Target: DUF2867 domain-containing protein from Thalassospira

Target sequence: MRHRASMRPVAIPHPAMPEGDWGDCFSITTSASGLTPEIAARQIMGSRPDWVVRLMLMRDFLMRPFGLKSGMHEPENPDVIGIFPVITRDETSIILGLNDRHLDFRLVIELEPAGNDQTQIHTTTIVKRHNIFGRLYLATITPFHNRIVPAMLNSAYAA

Starting binder sequence: DWEKEFEKLFRYLMKRQSKKNKKNYKKYYDLYKKYLKFAEKFEKLIDDDDDDLDDDDANELYEEAEFFFELIFAVFLNLLK

Predicted complex (target, then binder):
Amino acid sequence: MRHRASMRPVAIPHPAMPEGDWGDCFSITTSASGLTPEIAARQIMGSRPDWVVRLMLMRDFLMRPFGLKSGMHEPENPDVIGIFPVITRDETSIILGLNDRHLDFRLVIELEPAGNDQTQIHTTTIVKRHNIFGRLYLATITPFHNRIVPAMLNSAYAA
Amino acid sequence: DWEKEFEKLFRYLMKRQSKKNKKNYKKYYDLYKKYLKFAEKFEKLIDDDDDDLDDDDANELYEEAEFFFELIFAVFLNLLK
């Protein structure tokens, strides 16, 4: 039976970034074995469909004149998963993220046992919007975000 | 609701504009409508449980996204002056 990603509630404020003022969560259940938060993060980020990669590259290119940062254009940081720096690692979670002048964000990947040798993987996005441009940016990209995150989860684990 | 947030912020910015920028209201509003159609198209391409896009559809989506992002952020820069 295929398990598909689904949206889950998120509480604000969130411990990953208590100052954050926006958030969402997508979750998927998997029977995959040997998971750690780091393995899950790498599989999710490495399972990006080609159209997702192209949109992310285009976003970064267009946003550089406006002062937004991206891991894709920051080659010096060795502790990166996909395109995002690692902020924190725990036994059950890993937090990726960036701060810039318009918004800060955190991507929290958490594992939760689900019984029957299954694991729930939660991907929570928390954002702090610093100004009107940050709010407009988030509103502009949210319909893409709403499809990108579940697509990455499904690509990695919906088999 | 991202669509309602976008509309609210756009209306707020337009209210704060000079008379010359208000002459461009229809042009900016038409761009906003085109963006909404693009965002709906994007959401619908993934709705039917098929995550795969062929290369031609992906290229079209990339070109449309680049076009609208460039125009929208050019408008934002003008409105934020």

All structures and binding outcomes here are computed predictions, not laboratory measurements.

## Candidate 1

Q: After Tyr35Leu in helix 2 of the starting binder, is the target bound more or less avidly?

A: Less avidly, the prediction suggests, with no reliable pose. Tyr35 packs against the target's Thr140 and Phe144 and hydrogen-bonds to the Thr140 backbone. Leucine has neither ring nor hydroxyl, and either loss could matter. The starting design remains the current lead.

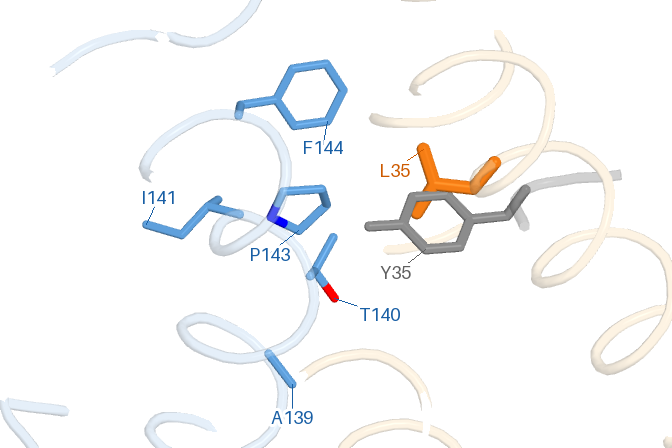
Tyr35Leu near the target's Thr140 and Phe144, with the old side chain gray, the new one orange and target residues blue. In every panel, a dashed line is a polar contact in that particular model; the description keeps to bonds found in a majority of the models.

## Candidate 2

Q: Tighter or looser binding after Asp49Thr in helix 2?

A: Much tighter, as modelled, so this becomes the current lead. Asp49 only grazes the target's Arg4, and threonine makes no lasting contact. Nearby, however, binder Asp50 gains a salt bridge to target Arg2, while binder Asp51 gains a backbone hydrogen bond to target Trp51 and packing against Ala151. Removing one charge from this acidic stretch may help it settle.

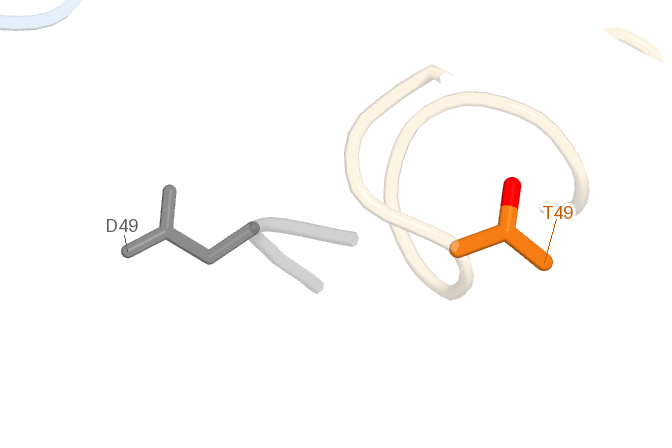
Asp49Thr, with the old binder laid onto the new pose and no target residue close enough to draw.

## Candidate 3

Q: Estimate whether Leu53Ala, in the loop between helices 2 and 3, improves, impairs or maintains binding.

A: It likely impairs binding severely, leaving no dependable pose. Leu53 rests against the target's Trp51, and alanine is probably too short to cover that ring. The mutation is dropped.

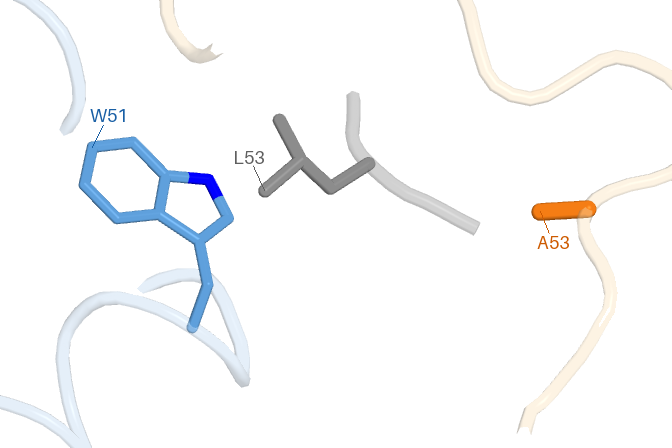
Leu53Ala beside target Trp51, with the variant laid onto the earlier pose.

## Candidate 4

Q: After Ala65Ser in helix 3, does the binder hold the target more or less avidly?

A: Apparently neither; predicted binding looks unchanged. Both residues pack against the target's Met58, so this spot seems to tolerate a small hydroxyl without benefiting. The current lead keeps alanine.

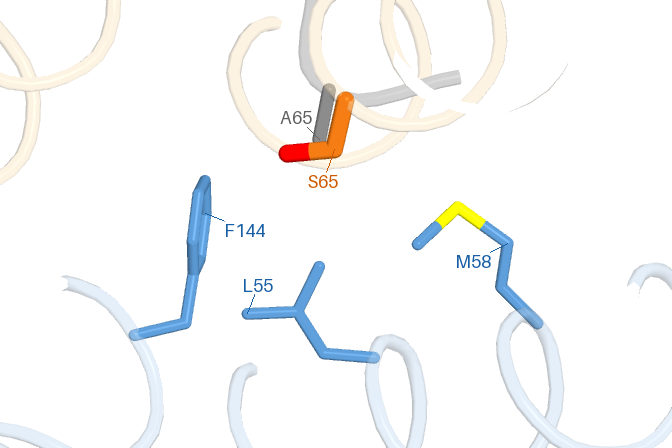
Ala65Ser near target Leu55, Met58 and Phe144.

## Candidate 5

Q: Tighter or looser binding after Ile46Phe in helix 2?

A: Far looser, by prediction. Phenylalanine still meets the target's Trp51 and Arg147, but its neighbours rearrange. Binder Asp51 replaces Asp47 as the salt-bridge partner of Arg147, and binder Tyr62 leaves target Met58 for Trp51. The ring may be too bulky here, and isoleucine stays.

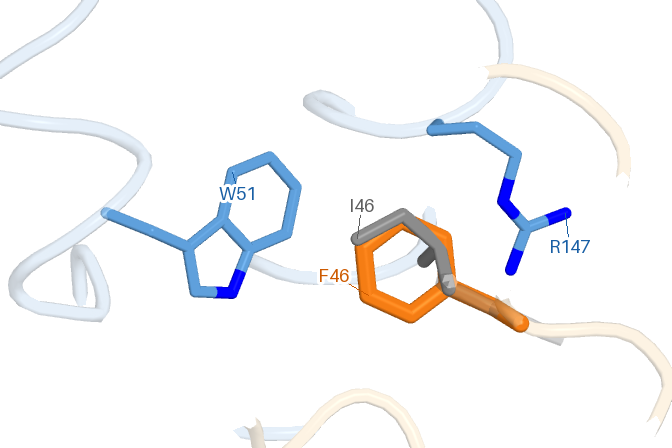
Ile46Phe beside target Trp51 and Arg147.

## Candidate 6

Q: Estimate whether Ile72Leu in helix 3 improves, impairs or maintains binding.

A: It likely improves binding, and joins Asp49Thr in the current lead. Either residue merely brushes the target's Thr140. Elsewhere, binder Leu61 gains packing on target Trp51, binder Phe76 reaches Phe133, and binder Phe6 shifts from Thr140 to Leu136. Leucine, which generally suits helices better, may subtly reseat the bundle.

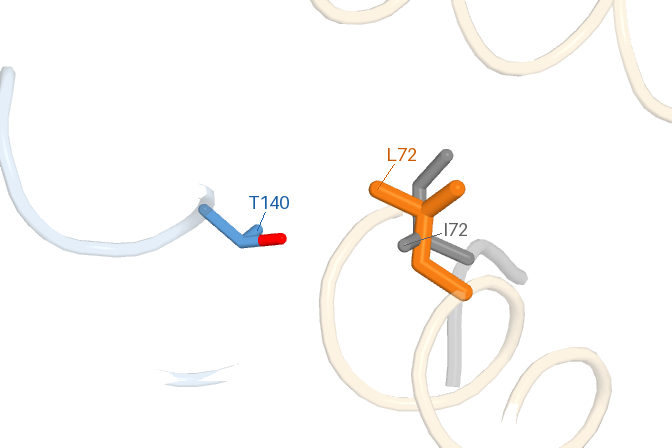
Ile72Leu near target Thr140.

## Candidate 7

Q: After Leu53Phe in the loop, is the target bound more or less avidly?

A: Much less avidly, the model suggests. Phenylalanine keeps the contact with target Trp51, and some contacts form elsewhere. But binder Asp51 loses its hydrogen bonds to target Trp51 and Asn154, and binder Leu61 leaves Trp51. With alanine also faring badly, the site seems to need leucine's intermediate size, so leucine stays.

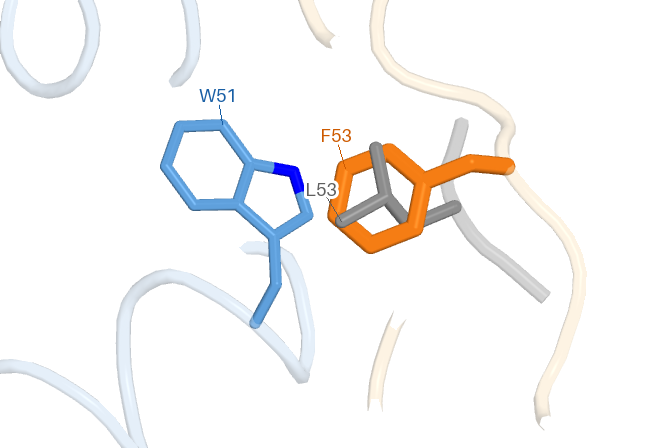
Leu53Phe beside target Trp51.

## Candidate 8

Q: Tighter or looser binding after Phe73Lys in helix 3?

A: Predicted to be far looser, with no convincing pose. Phe73 nestles among the target's Met63, Phe66, Phe133, Tyr137 and Thr140. Burying a charge in this largely nonpolar pocket is probably costly, and the mutation is discarded.

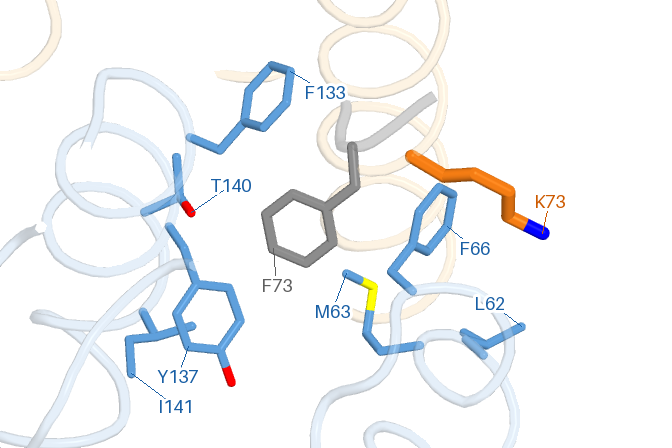
Phe73Lys among target Met63, Phe66, Phe133 and Tyr137.

## Candidate 9

Q: Estimate whether Asn59Asp in helix 3 improves, impairs or maintains binding.

A: It likely maintains binding. A hydrogen bond to the target's Arg54 becomes a salt bridge, but the cost of shedding water may offset the added attraction. The current lead keeps asparagine.

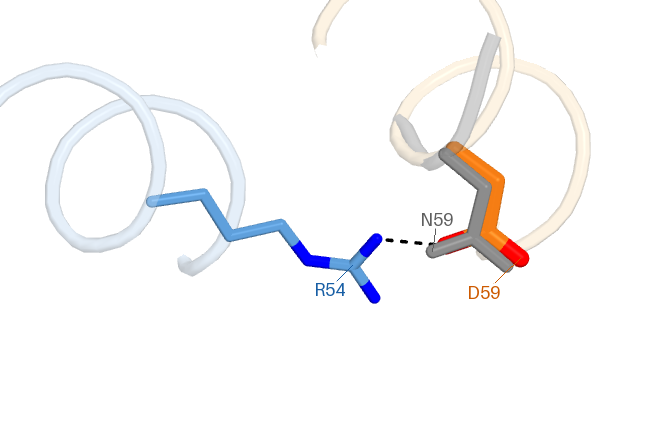
Asn59Asp beside target Arg54.

## Candidate 10

Q: After Phe42Leu in helix 2, does the binder grip more or less avidly?

A: Far less avidly, it seems, and no trustworthy pose is computed. Phe42 packs against the target's Trp51, Phe144 and Arg147. Leucine is still hydrophobic but probably cannot span these flat groups as a ring does. It is not kept.

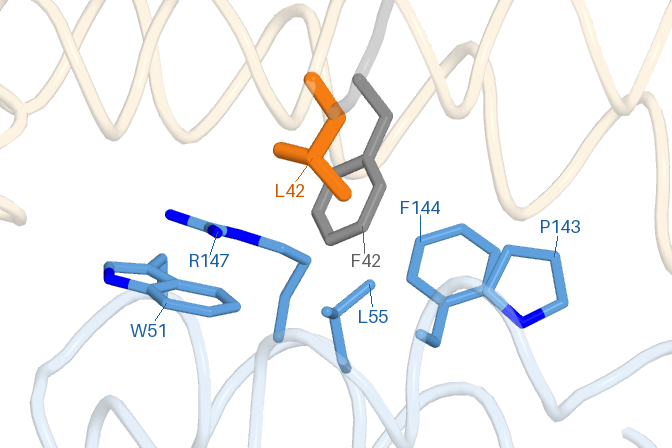
Phe42Leu among target Trp51, Phe144 and Arg147.

## Candidate 11

Q: Tighter or looser binding after Glu43Leu in helix 2?

A: Much looser in the prediction, with the pose uncertain. Glu43 lies against the target's Arg147. Although it forms no salt bridge, its negative charge may complement the arginine in a way leucine cannot. Glutamate stays.

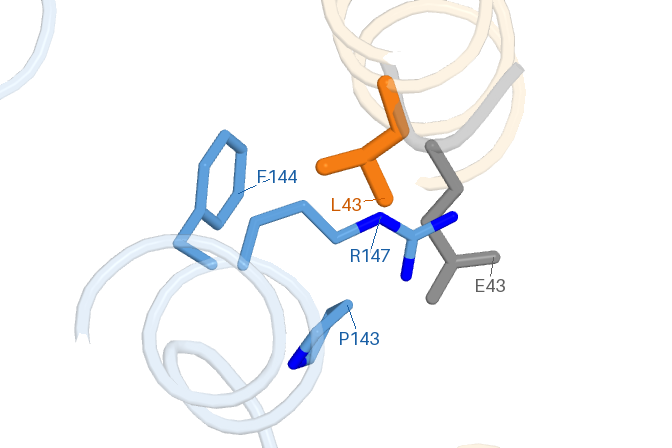
Glu43Leu near target Pro143, Phe144 and Arg147.

## Candidate 12

Q: Estimate whether Tyr35Leu, now made in the current lead, improves, impairs or maintains binding.

A: It likely impairs binding greatly, again without a reliable pose. Tyr35 still packs on target Thr140 and Phe144 and bonds to the Thr140 backbone. The gains elsewhere apparently cannot replace this anchor, so tyrosine remains.

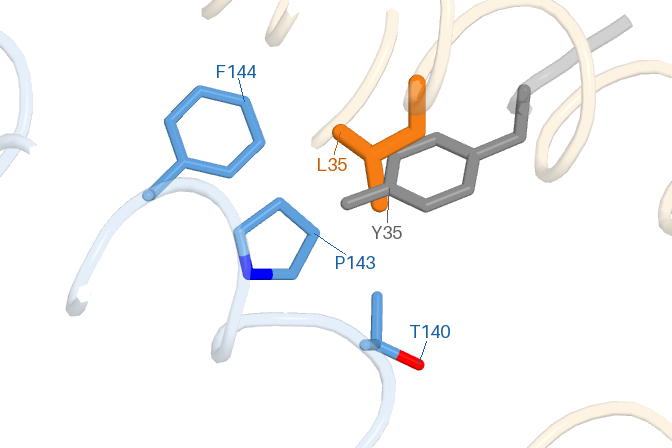
Tyr35Leu near target Thr140, Pro143 and Phe144.

## Candidate 13

Q: After Phe42Met in helix 2, is the target held more or less avidly?

A: Much less avidly, as computed, and no clear pose emerges. Methionine is long and flexible yet, like leucine, seems unable to replace a flat ring against target Trp51, Phe144 and Arg147. Phenylalanine stays.

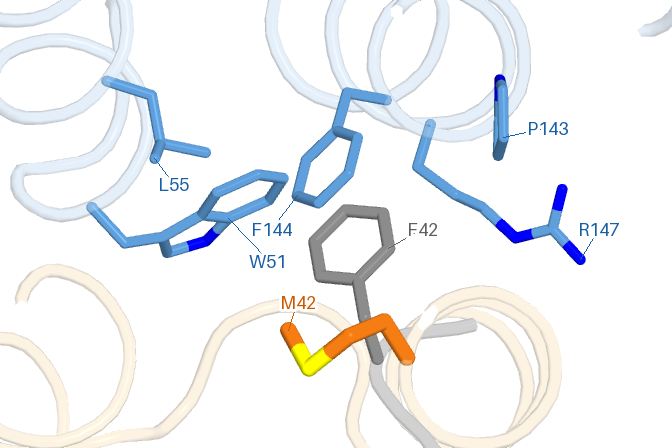
Phe42Met near target Trp51, Phe144 and Arg147, with the variant laid onto the earlier pose.

## Candidate 14

Q: Tighter or looser binding after Leu61Lys in helix 3?

A: Far looser is the expectation, with no firm placement on the target. Leu61 covers target Trp51 and Leu55, a greasy patch that probably disfavors a charged amine. The mutation is dropped.

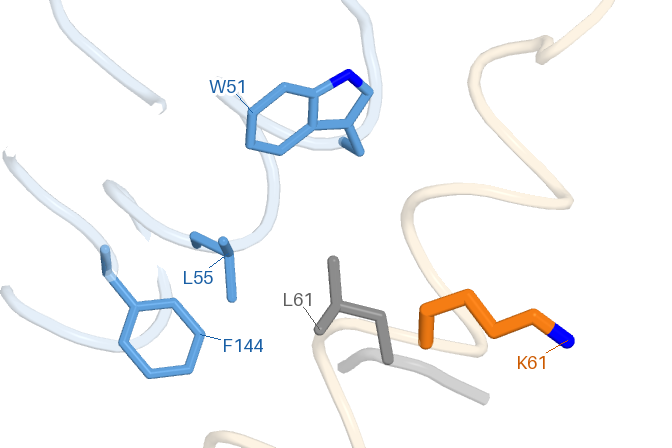
Leu61Lys near target Trp51, Leu55 and Phe144, with the variant laid onto the earlier pose.

## Candidate 15

Q: Estimate whether Asp51Glu in the binder's loop improves, impairs or maintains binding.

A: It likely impairs binding sharply, leaving the pose in doubt. Asp51 forms a salt bridge with target Arg4, a backbone hydrogen bond to Trp51 and a hydrogen bond to Asn154, while packing on Ala151. Glutamate preserves the charge, but its extra methylene may misalign this network. Aspartate stays.

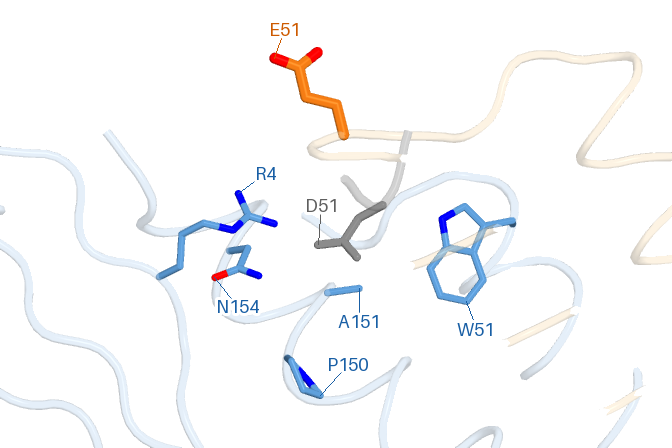
Asp51Glu near target Arg4, Trp51, Ala151 and Asn154, with the variant laid onto the earlier pose.

## Candidate 16

Q: After Phe73Gln in helix 3, does the binder attach more or less avidly?

A: Far less avidly, the model indicates, with no credible pose. Glutamine is neutral, so charge alone cannot explain the trouble at this position. The pocket around target Met63, Phe66 and Phe133 seems to prefer a large nonpolar group, and phenylalanine stays.

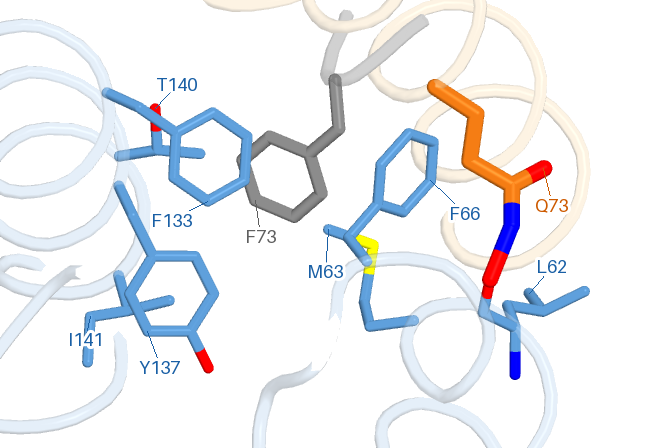
Glutamine from Phe73Gln near target Met63, Phe66, Phe133 and Tyr137.

## Candidate 17

Q: Tighter or looser binding after Glu70Arg in helix 3?

A: Much looser, as predicted, and the pose is unresolved. Glu70 simply packs against target Leu62, which does little to explain so large an effect. Reversing the charge might disturb the binder itself or its attraction to an arginine-rich target surface. The current lead is unchanged.

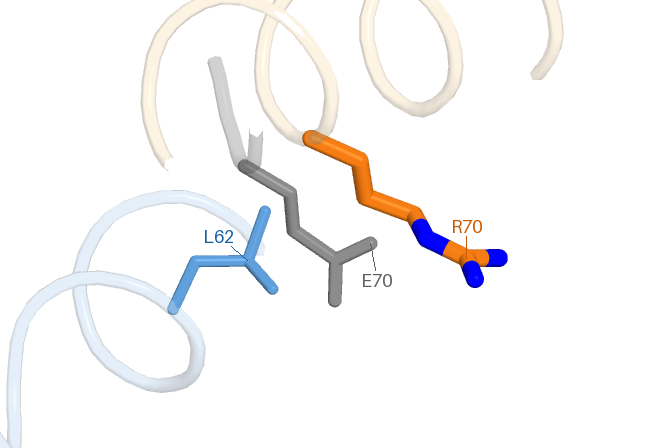
Glu70Arg beside target Leu62.

## Candidate 18

Q: Estimate whether Ile46Val in helix 2 improves, impairs or maintains binding.

A: It likely maintains binding. Valine preserves the packing on target Trp51 and Arg147, so this site seems to accept a slightly smaller branched residue, though not a bulky ring. With no clear gain, isoleucine stays.

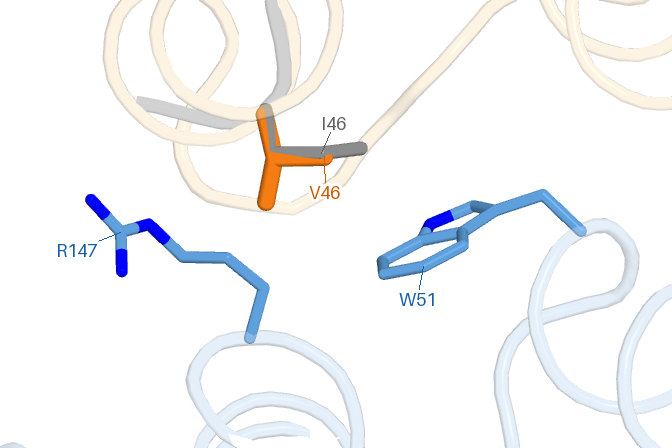
Ile46Val beside target Trp51 and Arg147.

## Candidate 19

Q: After Phe73Tyr in helix 3, is the target bound more or less avidly?

A: Much less avidly, according to the prediction. Tyrosine touches target Pro65 and Phe66 but loses Met63, Phe133, Tyr137 and Thr140, and binder Leu61 also leaves target Trp51. The hydroxyl seems to force the ring out of a pocket that disfavors polar groups. It is not kept.

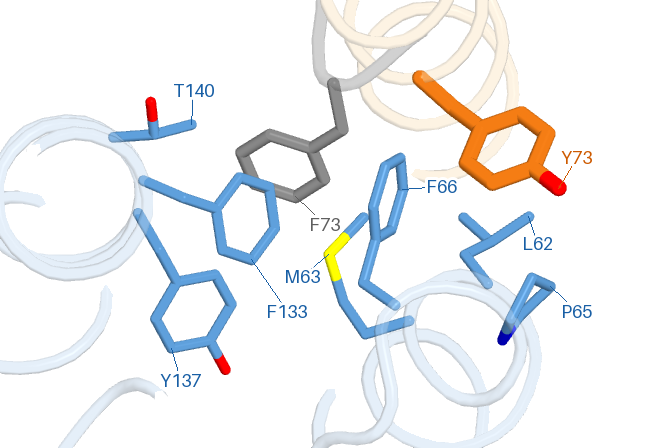
Phe73Tyr near target Met63, Pro65, Phe66 and Phe133.

## What the predictions favor

The best design carries Asp49Thr and Ile72Leu and is predicted to bind far better than the start, with a well-defined interface.

Final binder sequence: DWEKEFEKLFRYLMKRQSKKNKKNYKKYYDLYKKYLKFAEKFEKLIDDTDDDLDDDDANELYEEAEFFFELLFAVFLNLLK

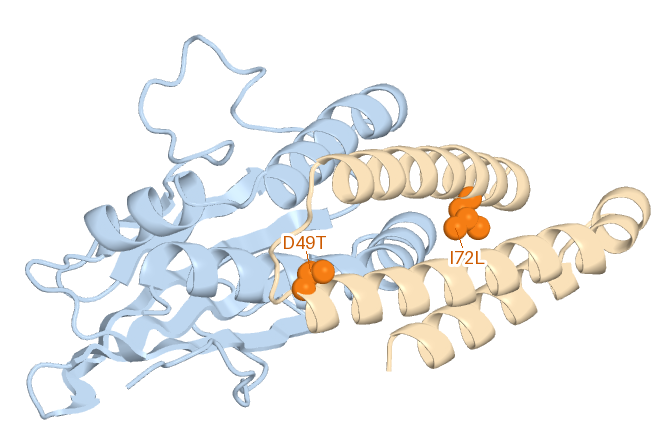
The final complex, with the target pale blue, the binder pale orange and the mutated side chains as orange spheres.

The predictions favor a closely fitted hydrophobic core. Binder Phe73 fills the pocket around target Met63, Phe66, Phe133 and Tyr137, while binder Phe42 lies against target Trp51, Phe144 and Arg147. Target Trp51 also favors medium-sized aliphatic partners: leucine at binder positions 53 and 61, and isoleucine or valine at 46. Helix 1 adds contacts around target Arg135 and Leu136, but no candidate probes it.

Among the binder's polar contacts, the models favor Tyr35 for reaching the target's Thr140 backbone, the short Asp51 between target Arg4 and Asn154, and glutamate at 43 and 70. Positions 59 and 65 tolerate the conservative swaps tried. Both gains arise at positions with almost no target contact, apparently by helping other residues settle.

The changes to avoid, on these predictions, are polar groups at binder position 73, a charge at 61, losing the ring at 35 or 42, bulky rings at 46 or 53, shortening Leu53 and lengthening Asp51.